The binder covers a face of β-strands and an adjoining loop on a putative bacterial sensory transduction regulator from Corynebacterium. This surface mixes nonpolar side chains with polar and charged ones, and the 94-residue minibinder meets it mainly with strands of its own. All structures and binding outcomes described here are computational estimates, and none has been measured.

Target sequence: MSLPPVTNDRIEMALDSMGLHYERQSETVTQFSFDNATIVCATYPENALLHFFGMWHAVIGDDVLPDVTEFVASLNWNHFVPKHGVAISDDHRATVTADYYVFTNTGLSDDQLGMVVESSIRNIMLSFKDCEDRFPQLVHWTLVEEGA

Starting binder sequence: EVHTLERVDDDGDVRTYTVEIEEIDRDDDDGRRVYEVVVTDDDGDSQTYELTRYDDGDDDAVYVFLIPFINDKDLVPFVIWLENGEFRPWIILY

The two are predicted to dock like this:
Amino acid sequence: MSLPPVTNDRIEMALDSMGLHYERQSETVTQFSFDNATIVCATYPENALLHFFGMWHAVIGDDVLPDVTEFVASLNWNHFVPKHGVAISDDHRATVTADYYVFTNTGLSDDQLGMVVESSIRNIMLSFKDCEDRFPQLVHWTLVEEGA
Amino acid sequence: EVHTLERVDDDGDVRTYTVEIEEIDRDDDDGRRVYEVVVTDDDGDSQTYELTRYDDGDDDAVYVFLIPFINDKDLVPFVIWLENGEFRPWIILY
Repeated sequence: MSLPPVTNDRIEMALDSMGLHYERQSETVTQFSFDNATIVCATYPENALLHFFGMWHAVIGDDVLPDVTEFVASLNWNHFVPKHGVAISDDHRATVTADYYVFTNTGLSDDQLGMVVESSIRNIMLSFKDCEDRFPQLVHWTLVEEGA
Repeated sequence: EVHTLERVDDDGDVRTYTVEIEEIDRDDDDGRRVYEVVVTDDDGDSQTYELTRYDDGDDDAVYVFLIPFINDKDLVPFVIWLENGEFRPWIILY
């Protein structure tokens, strides 16, 4: 008996059960935000793959960027997942990103999907917490909405 | 809008990308907005993406769109970040 395929509808039901508000970008892409980060969840049904991508809301200036870049490298060295990057905008602002991938086989039960969604979000958000602990001077979430 | 982004490849060469973002459709009744994004590398190879968002009046809405630019030479992840109605492209460096 095969388990049902993973879809964004089912992911969104899991997010509802966690009390998280989400927005749909497409049939295969769902996003949701926290004060400190936005997470995008994309399904690739032909590849049995689920991708969680987090983008930290901190704005990193040139004076701190080398230290953040080094810290990102240490996160990748010390952890198998998520994979961390540094995103640079065309106006030379920077932030930290995190990628978490899950293979879903031909399907997951509702309980399995709930655990995958929660675990994926948790892993990404722990990475951003590590960034906030290391760089507390970058934590200005209420001001990010005004300045961005 | 035209934006320019750079990265340094594995050989140490600077690669430059042009990202053009333009609204191409809107439906004010349901708040739907459609944008075309064109990414062009410094060899002249272009790829086009279509993004859709719904403007529900939430002043804190943040949209993050993943744009993989893939050609024979590169896989380059771009992000289009929408904040307060303004799009800006970001390039992710791993």

Every replacement is in the binder. Each design is made from, and compared with, the working design, which is the best so far and initially the starting sequence.

The first design combines Val62Ser, Trp90Ser and Ile91Trp, and computed binding is essentially unchanged. In the binder's last strand, Trp90 lies across target Met55 and the stretch from Ala87 to Thr95, whereas serine reaches only Ala87 and Ile88. The neighboring Trp91 keeps its backbone bond to target Ile88 and adds side-chain packing there, while the loop residue Ser62 adds a hydrogen bond to target Thr38. These gains may offset the smaller side chain and the loss of binder Arg88's salt bridges. The starting sequence remains the working design.

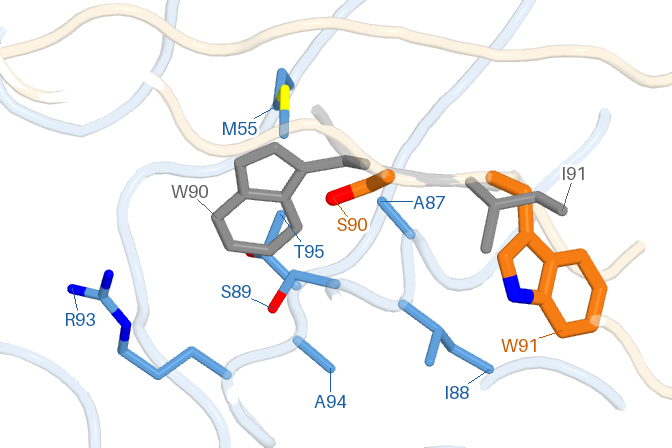
Trp90Ser and Ile91Trp near target Met55, Ala87, Ile88 and Arg93, with old side chains in gray, new ones in orange and target residues in blue. Throughout, dashed lines are the polar contacts of just the one model drawn; only those that persist from model to model count as bonds in the text.

With Leu5Lys, Val79Gln and Arg88Met, computed binding goes down sharply, and no reliable binding arrangement emerges. In the working design, Leu5 rests on the target loop at Ser89 and Asp90, Val79 covers target Phe53 and Met55, and Arg88 pairs with target Asp90 and Asp91. Putting an amide on a nonpolar patch and removing a positive charge beside an acidic loop could both be costly, but their effects cannot be separated.

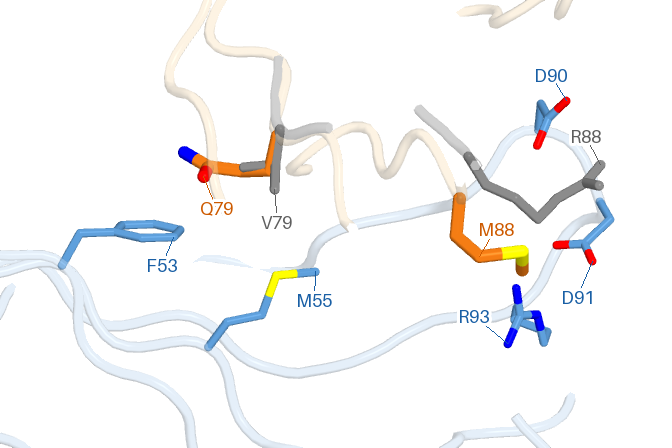
Arg88Met and Val79Gln, laid onto the earlier design's pose, with target Phe53, Met55, Asp90, Asp91 and Arg93.

Leu93Ile alone leaves predicted affinity about where it was. Isoleucine gives up leucine's packing against target Ile88 but retains the backbone hydrogen bond to target Val86. The strand pairing therefore seems to matter more here than the exact shape of the aliphatic side chain. Leu93 stays.

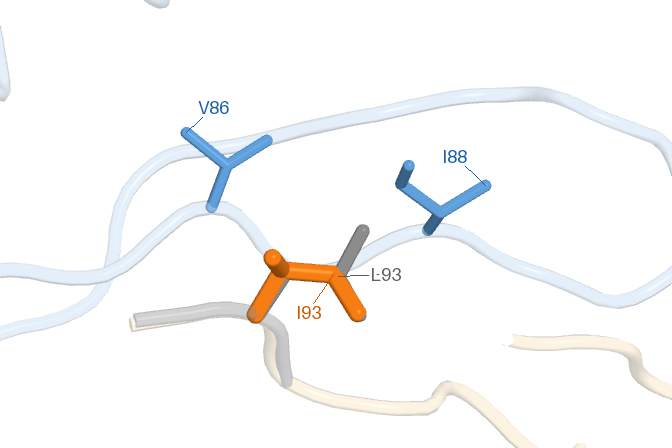
Leu93Ile beside target Val86 and Ile88.

Together, Tyr63Val, Pro89Asn and Leu93Phe are expected to reduce affinity greatly. The complex cannot be modelled with confidence, so only the old contacts are informative. Valine cannot reproduce the hydrogen bond and ring packing of Tyr63 against target Glu23. The other replacements alter residues whose backbones pair with target Asp90 and Val86, and might disturb that alignment. Any of the three could be responsible.

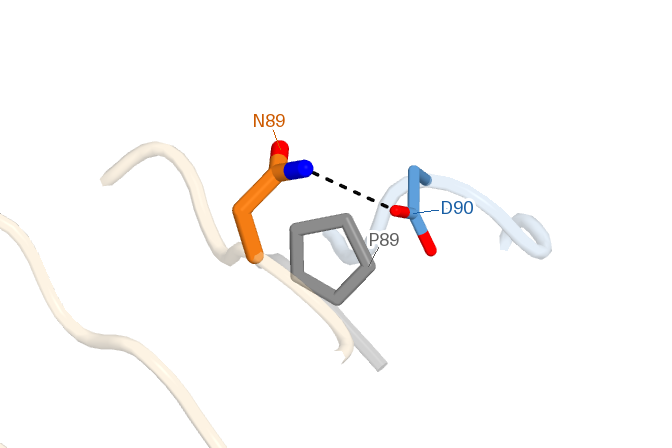
Pro89Asn beside target Asp90.

For Ile92Trp, computed binding goes down by a wide margin. Ile92 sits against target Phe53 and Thr97. Tryptophan keeps these partners, reaches target Gly85 and even forms a hydrogen bond to Thr97. The neighboring part of the interface suffers, however: binder Tyr63 loses its bond to target Glu23, Val64 its backbone bond to target Gln25, and Leu66 its packing on target Phe53. The large indole probably acts as a wedge, gaining local contact while lifting another strand away.

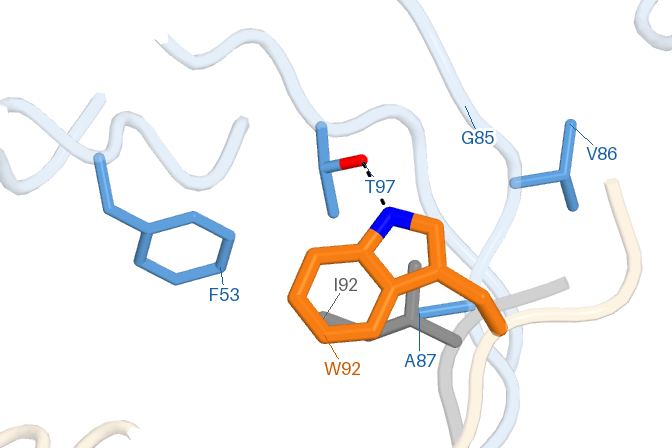
Ile92Trp among target Phe53, Gly85, Val86, Ala87 and Thr97.

The combination of Leu5Tyr, Glu83Asn and Arg88Glu is expected to reduce affinity. Tyr5 meets the same target residues as leucine, Ser89 and Asp90, and binder position 83 has little contact in either form. The charge reversal at position 88 exchanges salt bridges to target Asp90 and Asp91 for a pairing with target Arg93, and binder Pro89 loses its hold on Asp90. This suggests that the loop's acidic residues outweigh its arginine, although the reversal is not tested alone.

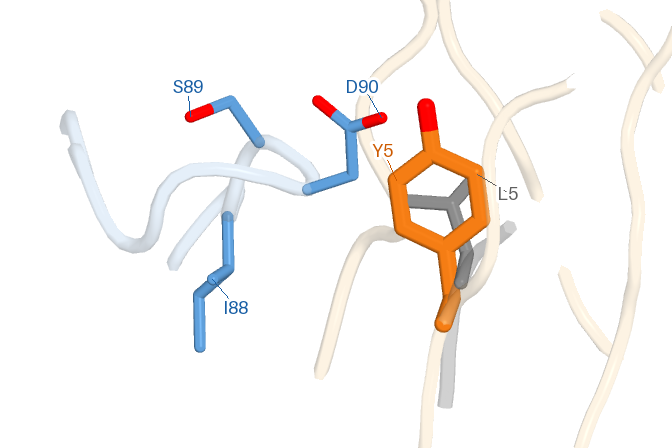
Leu5Tyr beside target Ile88, Ser89 and Asp90.

With Val64Leu, computed binding goes up. This residue lies in the binder's fifth strand, where its backbone bonds to target Gln25 and Gln31 and its side chain faces a largely nonpolar patch. Leucine preserves those bonds and the packing on target Thr38, Val40 and Met55, but no longer contacts target Phe53. The contacts alone do not explain the gain; the longer side chain may simply fill the space more snugly. This becomes the working design.

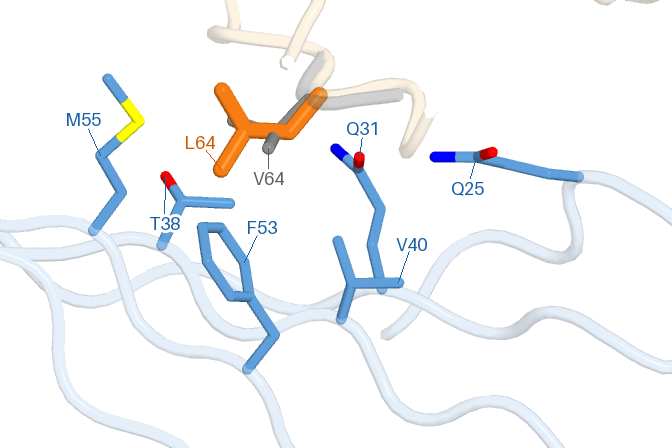
Val64Leu with target Gln25, Gln31, Thr38, Val40, Phe53 and Met55.

The next design carries Glu6Ser, Leu64Val and Pro89Ala, and its computed binding goes down. Binder position 6 makes no lasting contact before or after. The restored Val64 falls short of target Met55, and Ala89 keeps the backbone bond to target Asp90 without proline's packing. The result agrees with the preference for leucine at position 64, though the other replacements may contribute.

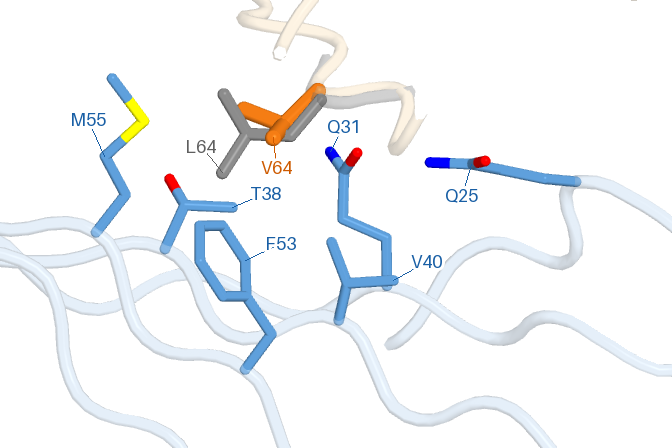
Leu64Val with target Gln25, Gln31, Thr38, Val40, Phe53 and Met55.

Introducing Tyr63Lys, Pro89Arg and Ile91Met is expected to reduce affinity severely, and the binder finds no dependable placement. Lysine and arginine might seem suited to the nearby target Glu23 and Asp90. However, they replace rings that pack against those residues, and the backbones at binder positions 89 and 91 pair with target Asp90 and Ile88. Flexible charged side chains may be poor substitutes for that fit, but no single cause can be assigned.

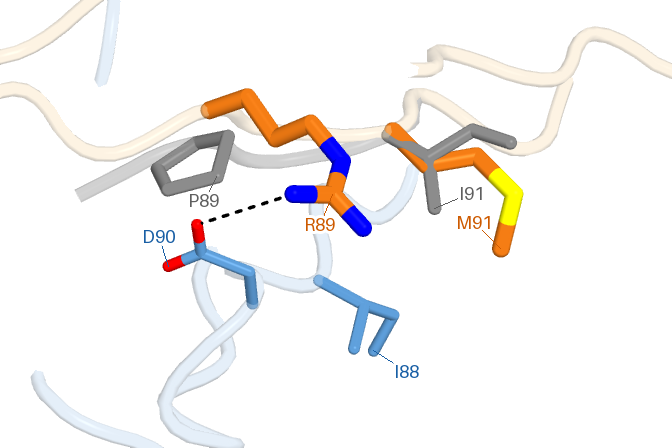
Pro89Arg and Ile91Met beside target Ile88 and Asp90.

Glu1Gly, Tyr63Phe and Trp90Tyr together are expected to enhance affinity. The binder's first residue makes no persistent contact in either form. Phe63 lacks the hydroxyl that bonds to target Glu23, yet still packs on Glu23 and Gln31 and now also on Gln25. Tyr90 covers less than tryptophan, keeping target Met55, Ala87, Ile88 and Ser89. At target Asp90, binder Thr4 gains a backbone hydrogen bond while Pro89 loses its bond and packing. The rings may seat better, but the credit cannot be divided, and all three replacements enter the working design.

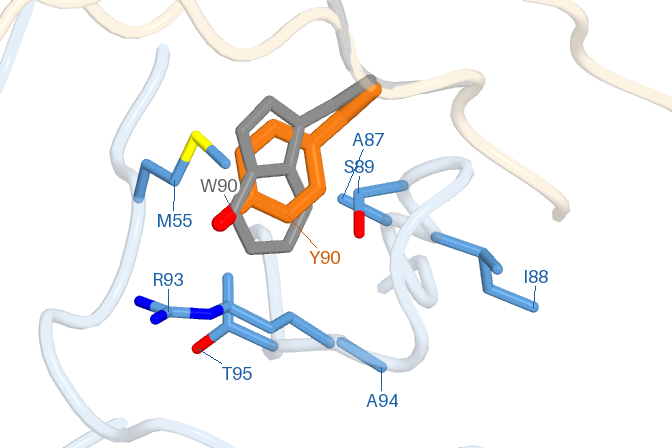
Trp90Tyr with target Met55, Ala87, Ile88, Ser89, Arg93, Ala94 and Thr95.

After Leu51Val, Trp81Arg and Pro89Ala, computed binding goes down. Binder position 51 has no stable contact with the target, and position 89 now only grazes it with either side chain. The visible change is in the sixth strand, where Trp81 spans target Met55 and His57 but arginine retains only Met55. Loss of the broad aromatic surface is a plausible cause, although effects of the other replacements on the binder's fold are not excluded.

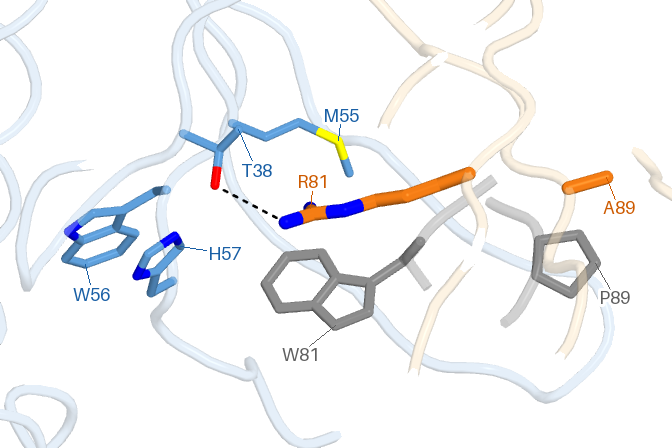
Trp81Arg and Pro89Ala with target Thr38, Met55, Trp56 and His57.

Leu64Gln is expected to reduce affinity. Leucine's packing and its backbone bonds to target Gln25 and Gln31 disappear, and glutamine merely brushes target Val29. The binder shifts, with its Tyr54 now pairing with target Gln25, while Leu66, Val79 and Trp81 lose contact with target Phe53, Met55 and His57, respectively. An amide of roughly leucine's size seems unable to anchor the strand on this nonpolar patch.

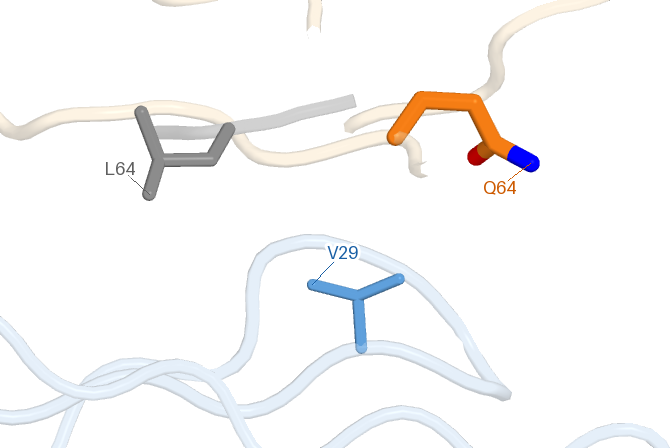
Leu64Gln beside target Val29, with the old binder laid onto the new pose.

With Leu64Ser, computed binding goes down steeply. Serine makes only glancing contact with target Val29, Gln31 and Val40, and the backbone bonds are again lost. A new contact between binder Trp81 and target Thr38 does not make up for this. Being both small and polar, serine probably leaves the patch uncovered, and Leu64 is retained.

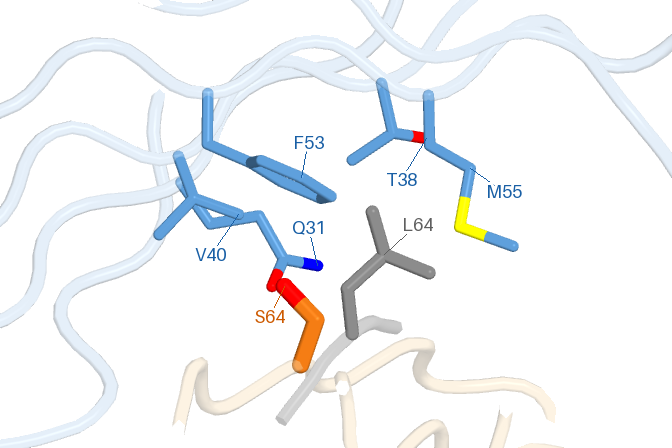
Leu64Ser with target Gln31, Thr38, Val40, Phe53 and Met55.

Leu66Arg makes little difference to computed binding. Further along the fifth strand, Leu66 packs on target Val40 and Phe53. Arginine loses Val40, keeps Phe53 and adds a hydrogen bond to target His51. Its aliphatic stem can presumably stand in for leucine while the charged tip reaches a polar partner. The working design keeps Leu66.

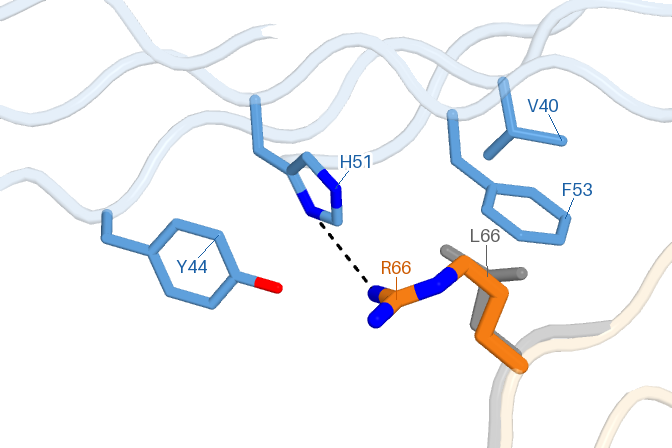
Leu66Arg with target Val40, Tyr44, His51 and Phe53.

Combining Thr4Ile, Leu64Tyr and Val79Ala is expected to reduce affinity substantially. Ile4 lacks threonine's backbone bond to target Asp90. Tyr64 packs on target Val40 and Phe53 but loses Thr38, Met55 and the backbone bonds to Gln25 and Gln31. Ala79 no longer holds target Phe53 or Met55, and binder Trp81 leaves target His57. An oversized ring and an undersized neighbor may both spoil the fit, though neither is isolated.

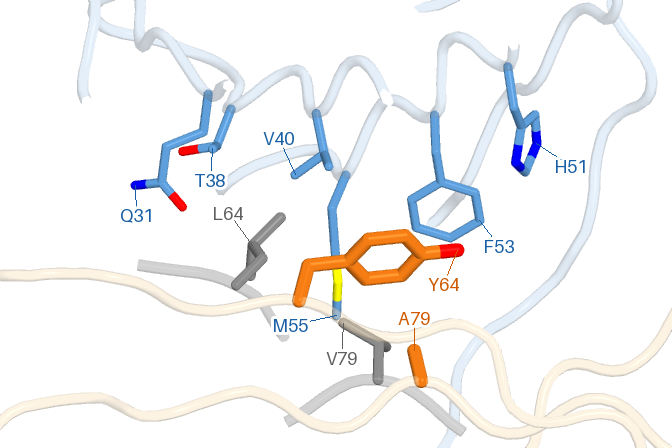
Leu64Tyr and Val79Ala with target Gln31, Thr38, Val40, His51, Phe53 and Met55.

The best design overall carries Glu1Gly, Tyr63Phe, Val64Leu and Trp90Tyr. Its interface is modelled with confidence, and its predicted binding is far stronger than that of the starting sequence.

Final binder sequence: GVHTLERVDDDGDVRTYTVEIEEIDRDDDDGRRVYEVVVTDDDGDSQTYELTRYDDGDDDAVFLFLIPFINDKDLVPFVIWLENGEFRPYIILY

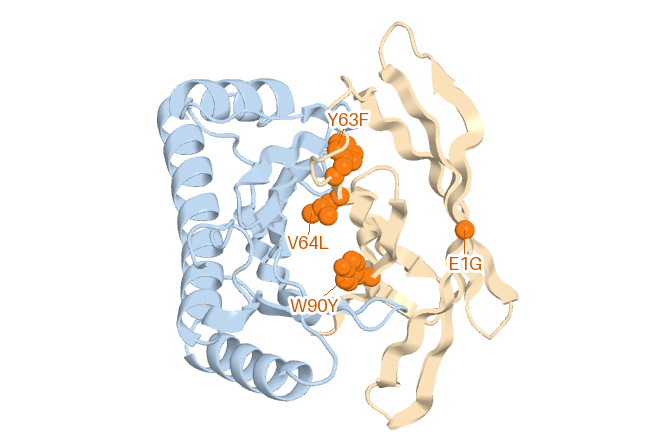
The whole final complex, with the target in pale blue, the binder in pale orange and side chains that differ from the start as orange spheres.

The predictions favor a binder that covers the target's Val40, Phe53 and Met55 with well-fitted nonpolar side chains. The clearest preference is at binder position 64, where leucine outperforms valine, glutamine and serine and the backbone bonds to target Gln25 and Gln31. Binder Val79, Trp81 and Ile92 complete this cover, together with Leu66, where arginine is also tolerated. The favored design places aromatic rings at positions 63 and 90, although serine at 90 is tolerated alongside other replacements.

Around this core, the modelled interface rests on backbone pairing of binder Ile91 and Leu93 with target Ile88 and Val86, with either leucine or isoleucine acceptable at 93. Binder His3, Thr4, Leu5 and Arg88 engage the acidic target loop, Arg53 pairs with target Glu23, and Tyr94 bonds to target Asp99. The predictions argue most directly against polar residues at position 64 and tryptophan at 92. Less certainly, because the evidence comes from combined replacements, they disfavor a negative charge at 88, a smaller or polar residue at 79, and loss of the ring at 63 or 81.